Student: The target is a hotdog fold thioesterase from Erythrobacteraceae.

Target sequence: MGLRMLDQHMNYRDMAHGGVLSTFADVAMSWQVHASEDPPLPVSTITLAVNFLAPARLGDWLVADMRIDRLGKRVAYCSGHILRGEEVLATATASFAVIRRI

Starting binder: SEYLDEETIEELAELFIRALRRLREARDDGGSDDEVDKILAEFAEKLIEVSGINEPSADAIALLVEILADSGGSPEDEVAFFISFLSQ

Predicted complex (target, then binder):
Amino acid sequence: MGLRMLDQHMNYRDMAHGGVLSTFADVAMSWQVHASEDPPLPVSTITLAVNFLAPARLGDWLVADMRIDRLGKRVAYCSGHILRGEEVLATATASFAVIRRI
Amino acid sequence: SEYLDEETIEELAELFIRALRRLREARDDGGSDDEVDKILAEFAEKLIEVSGINEPSADAIALLVEILADSGGSPEDEVAFFISFLSQ
């Protein structure tokens, strides 16, 4: 999953807002769980933790390299990286409530 | 409610496909932010009308559309995800 850094993503120092990267990580990991089944598996974010290692800048192409670490009956766990080429800009971990109808 | 009928989901999926196509065209052409904003405003207005979600900003919707543009999923699955994600 990829995202192009646009002008509206930038703060006053020409670096992407941390909230933009956090949303990207949350969506990318949530989508991985949601799309893991057919019909899709609804989820709700329980926790999200992001470490910002280096800034993203205008025009950067970011790739979310995320994985499902565990898909349980009620909770899914995900982790991964936000990359610019080979450089890790952020690390992320998350847990999701898995919404299954009984 | 979170349970939309098939006709409503299909209508949202068509609007979502149009938004993605226009966003890609605007990016490829170095395009006008005004065109992208109009497309996203139309999608946001329809989404709010049919879903009952009444709080997402245009900026939040735009970011989610841009992220989902590269998901590789079907339009219907992407719309279902979009609604679920915004309902959190």

Tutor: Every structure here, and every gain, loss or lack of change, is computed rather than measured.

Student: What does E66Q do to the binder?

Tutor: Predicted affinity increases, and this design becomes the template for the next step. In helix 3, Glu66 only skims the target's N-terminal region. Gln66 rests against target Leu3 and hydrogen-bonds to the backbone of Arg4, perhaps because an amide can donate a hydrogen bond where a carboxylate cannot. Binder Asp37 also gains a hydrogen bond to target Gln8, while binder Phe85 loses contact with target Asp26 and Val27.

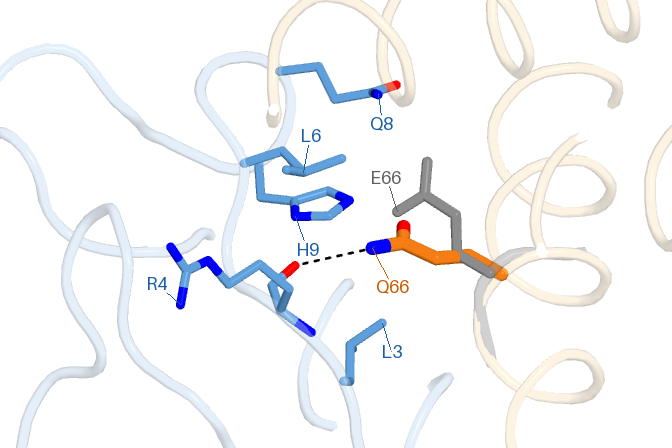
E66Q near target Leu3, Arg4 and His9, with the old side chain gray, the new one orange and target residues blue. Here and below, any dashes link polar atoms that lie close in one sampled model; the text goes by what most predictions agree on, which may be fewer bonds.

Student: What about F81D?

Tutor: The variant is far less likely to bind, by the model, which cannot place it reliably. Phe81, in helix 4, lies against target Val27, Ser30, Trp31 and His34. A small, charged aspartate probably cannot replace an aromatic ring on this largely hydrophobic patch.

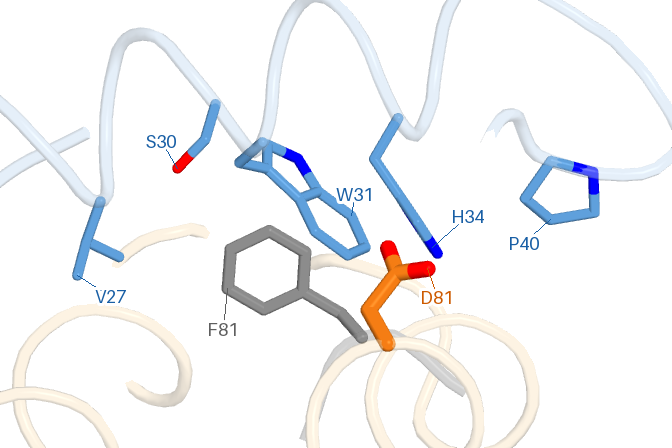
F81D laid onto the template's pose, with target Val27, Ser30, Trp31 and His34.

Student: And D33H/E78F/F81N?

Tutor: It scores far below the template, with no dependable binding arrangement. The substitutions remove Asp33's salt bridge to target Arg4, replace Glu78 beside target Trp31, and again take away the Phe81 ring. That last loss could be enough, given the previous step, but the effects cannot be separated.

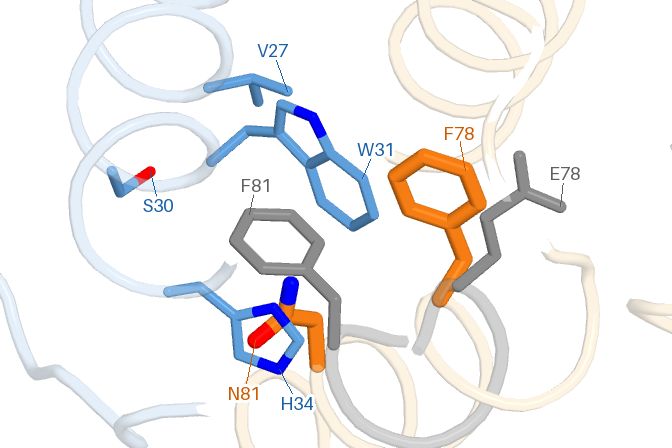
F81N and E78F laid onto the template's pose, with target Val27, Trp31 and His34.

Student: How does L63A fare?

Tutor: Predicted affinity decreases, so Leu63 stays. From helix 3, it nestles against target Leu3, Val20 and Thr23, whereas alanine only grazes Leu3 and His9. A methyl group seems too short to fill this space.

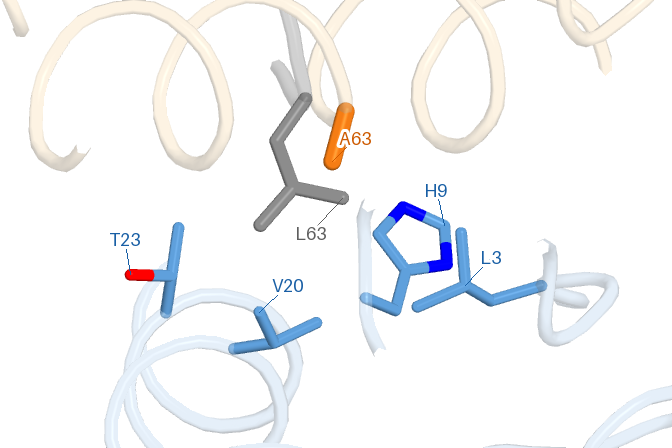
L63A with target Leu3, His9, Val20 and Thr23.

Student: What happens with A44E/D70E?

Tutor: The pair scores above the template and is carried forward. Position 44, in helix 2, has no consistent target contact with either residue. In helix 3, Asp70 hydrogen-bonds to the backbone of target Gly2 and touches Trp61; the longer Glu70 lies against both without that bond. The contacts do not explain the gain, and neither substitution can be credited alone.

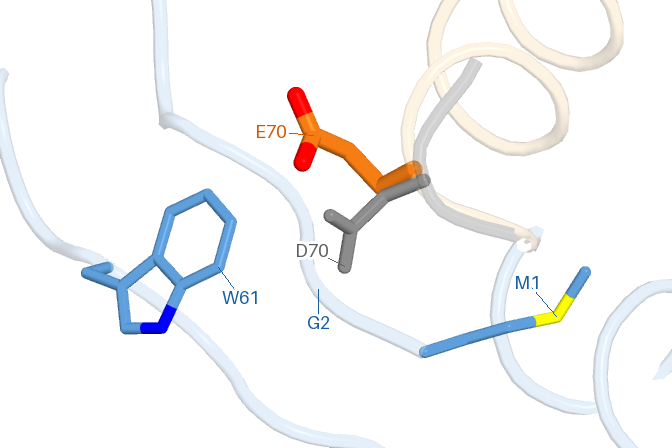
D70E with target Met1, Gly2 and Trp61.

Student: What does R27Y/L68I give?

Tutor: Predicted affinity decreases sharply, and the placement becomes uncertain. Binder Arg27, in helix 1, has no lasting target contact, while Leu68, in helix 3, leans on target Trp31. Isoleucine branches closer to the backbone and may fit poorly there, or tyrosine may disturb the binder's fold.

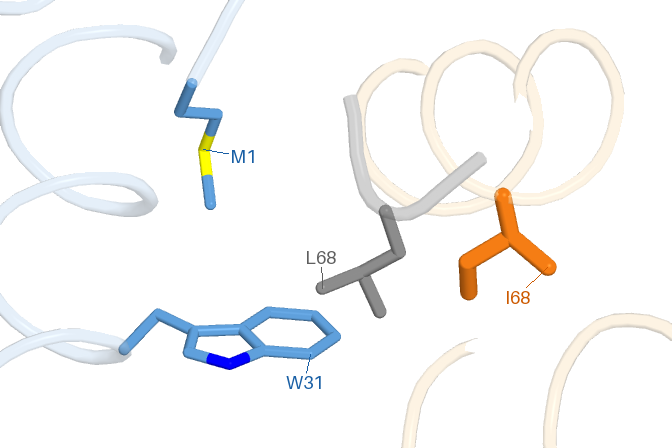
L68I with target Met1 and Trp31.

Student: And D37S?

Tutor: This design is more likely to bind, by the model, and becomes the template. Asp37, in helix 2, touches target Leu6 and hydrogen-bonds to Gln8. Serine keeps only the hydrogen bond. It may help to make that bond without holding a charge next to a leucine.

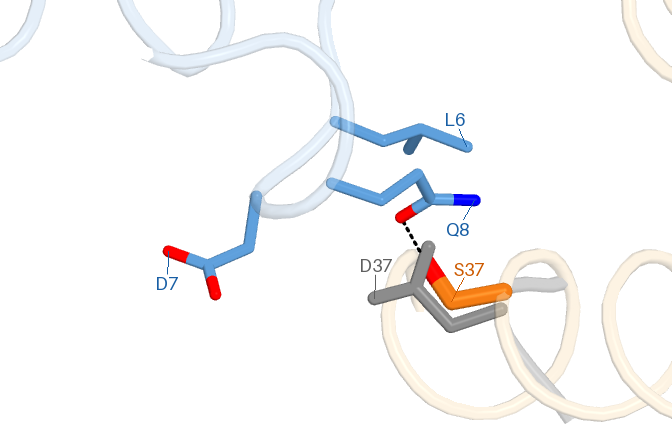
D37S with target Leu6, Asp7 and Gln8.

Student: How does I67A compare?

Tutor: It scores about level with the template, which stays. Ile67, in helix 3, meets target Met1, Leu3, Phe24 and Val27; alanine retains Met1 and Phe24. Binder Leu63 now reaches Phe24 as well and may compensate. Even a residue with broad contacts can prove replaceable.

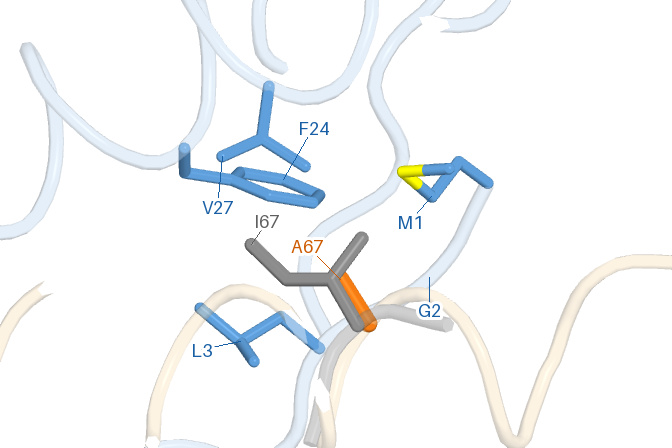
I67A with target Met1, Leu3, Phe24 and Val27.

Student: What about L68A?

Tutor: Predicted affinity decreases, so Leu68 is kept. Alanine no longer reaches target Trp31, and binder Ser71 and Asp77 lose touch with that ring too. The leucine appears to help seat this whole region against the tryptophan.

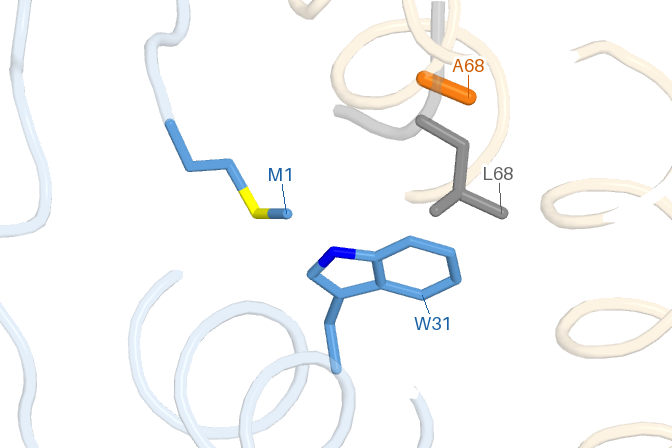
L68A with target Met1 and Trp31.

Student: What comes of E76K/D77A/F85R?

Tutor: It scores above the template and replaces it. All three positions are in helix 4. Phe85 touches target Val27, whereas Arg85 forms a salt bridge with target Asp26 and a hydrogen bond to Ser30. Ala77 gives up the aspartate's contacts with target Trp31 and Pro40 but keeps its backbone hydrogen bond to His34. Neither Glu76 nor Lys76 engages the target consistently. The new charge pair is a plausible cause, though the gain belongs to the group.

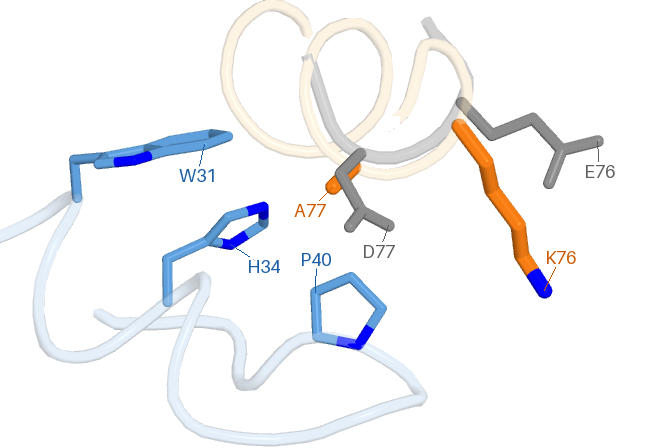
D77A and E76K with target Trp31, His34 and Pro40.

Student: And A41R?

Tutor: Predicted affinity is essentially unchanged, and the template stands. Ala41, in helix 2, sits clear of the target, and arginine merely brushes target Gln8, apparently too lightly to matter.

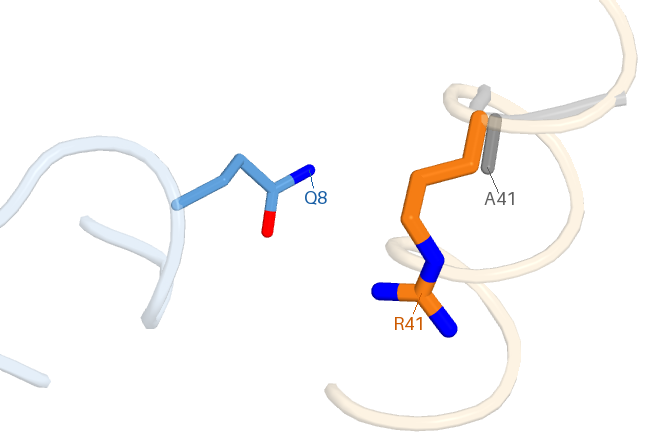
A41R with target Gln8.

Student: What does L64E/E78I do?

Tutor: The variant is less likely to bind, by the model. In helix 4, Ile78 sits more firmly against target Trp31 than Glu78 does. In helix 3, Glu64 still meets target Val27, but puts a charge where leucine offers a hydrophobic partner, and binder Phe81 loses contact with that valine. Burying the charge may be costly, although neither substitution is tested alone.

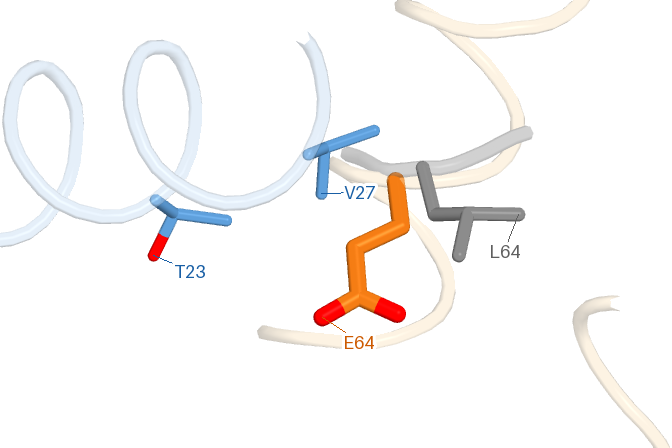
L64E with target Thr23 and Val27.

Student: How about I53M/S84Q?

Tutor: It scores much like the template and is not adopted. Loop position 53 stays away from the target. In helix 4, Ser84 skims target Val43, and glutamine adds only a glancing contact with Pro42.

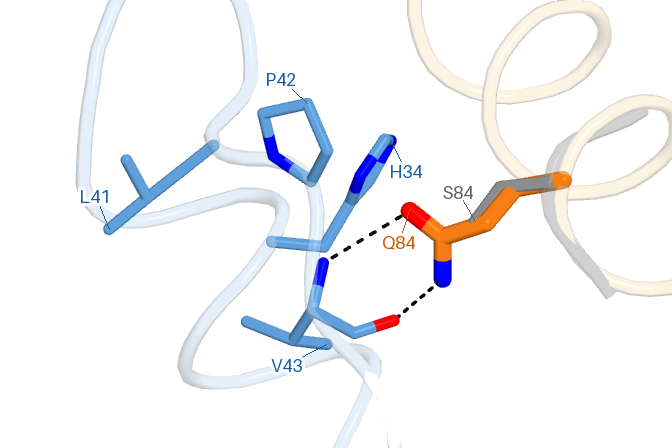
S84Q with target His34, Pro42 and Val43.

Student: What happens with A60D?

Tutor: Predicted affinity decreases steeply, and no trustworthy complex emerges. Ala60, in helix 3, only just reaches target Thr23. There may be little room for a larger side chain, particularly a charged one that needs water around it.

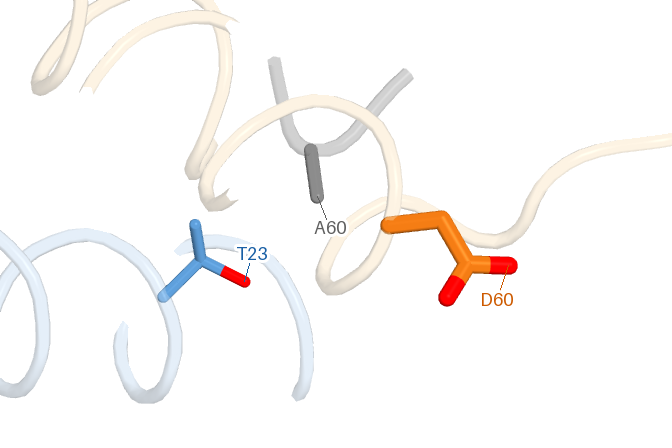
A60D laid onto the template's pose, with target Thr23.

Student: And S84A?

Tutor: By the model, it is about as likely to bind as the template, which remains. Alanine gives up serine's faint contact with target Val43. Since glutamine is tolerated too, this position seems to contribute little.

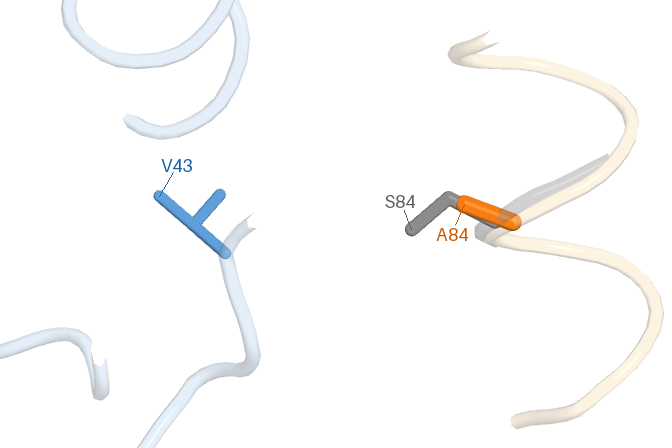
S84A with target Val43.

Student: What about A60L/I67L/G73M?

Tutor: It scores far below the template, and its position on the target is unreliable. The substitutions enlarge Ala60 near target Thr23, reshape Ile67 against target Met1, Leu3, Phe24 and Val27, and replace a loop glycine near target Trp31. Crowding at position 60 would fit the aspartate result, but the altered shape at 67 or a stiffer loop could also be responsible.

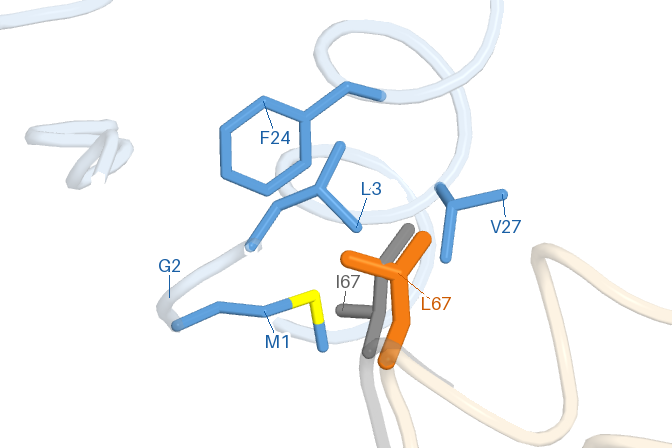
I67L with target Met1, Leu3, Phe24 and Val27.

Student: What does S71D do?

Tutor: Predicted affinity holds about steady, so the template keeps Ser71. Both side chains touch target Met1 from the loop after helix 3, and the added charge seems to be tolerated.

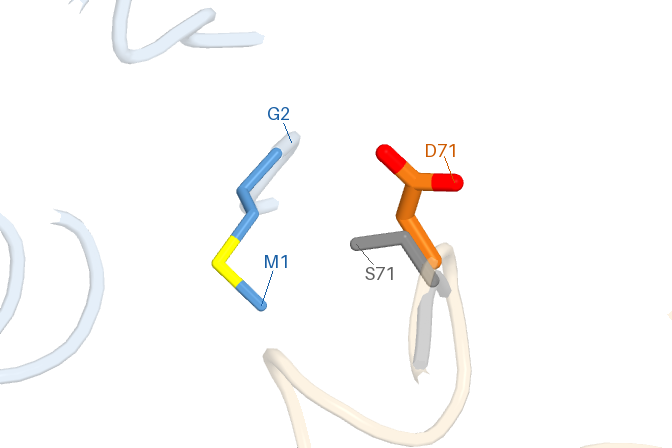
S71D with target Met1 and Gly2.

Student: And S71W?

Tutor: This variant is far less likely to bind, by the model. Tryptophan keeps the contact with target Met1 and adds Trp31, while binder Arg85 loses its hydrogen bond to target Ser30. That bond also disappears in the neutral S84A step, so its loss is a poor explanation. Since serine and aspartate both fit, the ring's bulk may strain the interface.

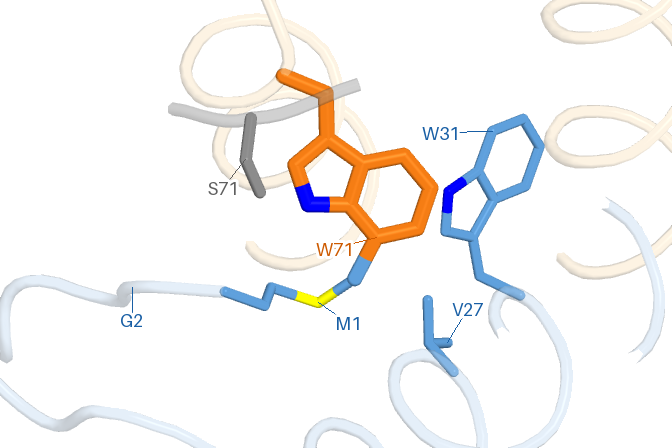
S71W with target Met1, Val27 and Trp31.

Student: How does A80M fare?

Tutor: It scores far below the template. Ala80, in helix 4, grazes target His34; methionine extends to target Pro40, and the Arg85 bond to Ser30 is again lost. The contacts do not account for so large a drop, though the longer side chain may wedge the helix out of place.

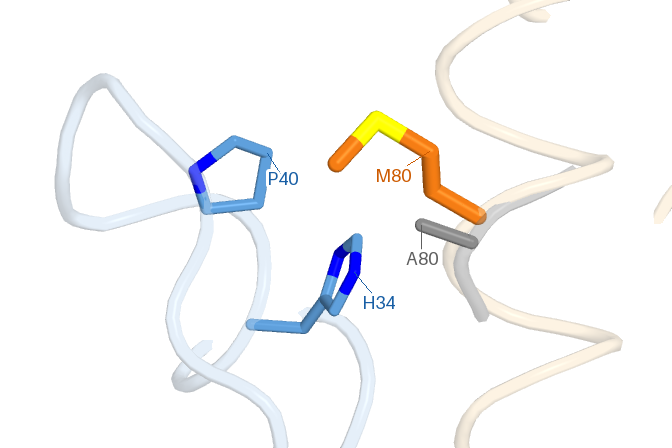
A80M with target His34 and Pro40.

Student: Which design is best overall?

Tutor: The one carrying D37S/A44E/E66Q/D70E/E76K/D77A/F85R. It scores far above the starting binder, and its interface is predicted with confidence.

Final sequence: SEYLDEETIEELAELFIRALRRLREARDDGGSDDEVSKILAEFEEKLIEVSGINEPSADAIALLVQILAESGGSPKAEVAFFISRLSQ

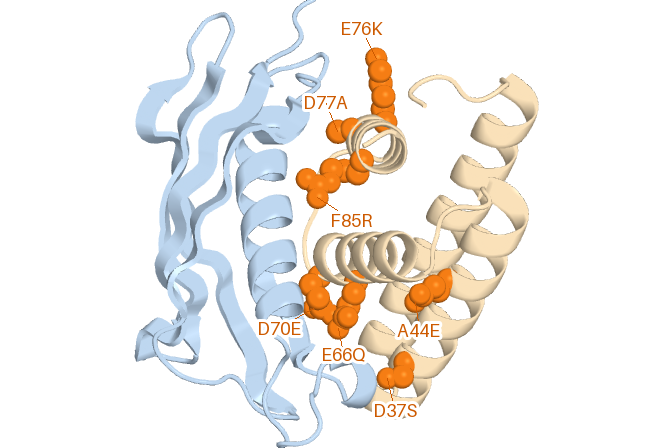
The final complex, with the target pale blue, the binder pale orange and side chains that differ from the start as orange spheres.

Student: So what does this target want from a binder?

Tutor: The predictions favor a hydrophobic center on helices 3 and 4. That means an aromatic ring at binder position 81 against target Val27, Ser30, Trp31 and His34, leucine at 63 against target Leu3, Val20 and Thr23, and leucine at 68 against target Trp31. Position 64, facing target Val27, is probably best kept hydrophobic, while 67 tolerates alanine.

Around that center they favor polar partners: glutamine at 66 for the backbone of target Arg4, and serine at 37 for target Gln8. Arginine at 85 pairs with target Asp26, although it is favored only as part of a group, as is glutamate at 70 beside target Trp61.

They disfavor shortening Leu63 or Leu68, replacing Phe81 with a small polar residue, and putting bulky side chains at 71 or 80. Position 60 appears to need a small, uncharged residue. Positions 41, 53 and 84 accept the substitutions tried, with no predicted benefit.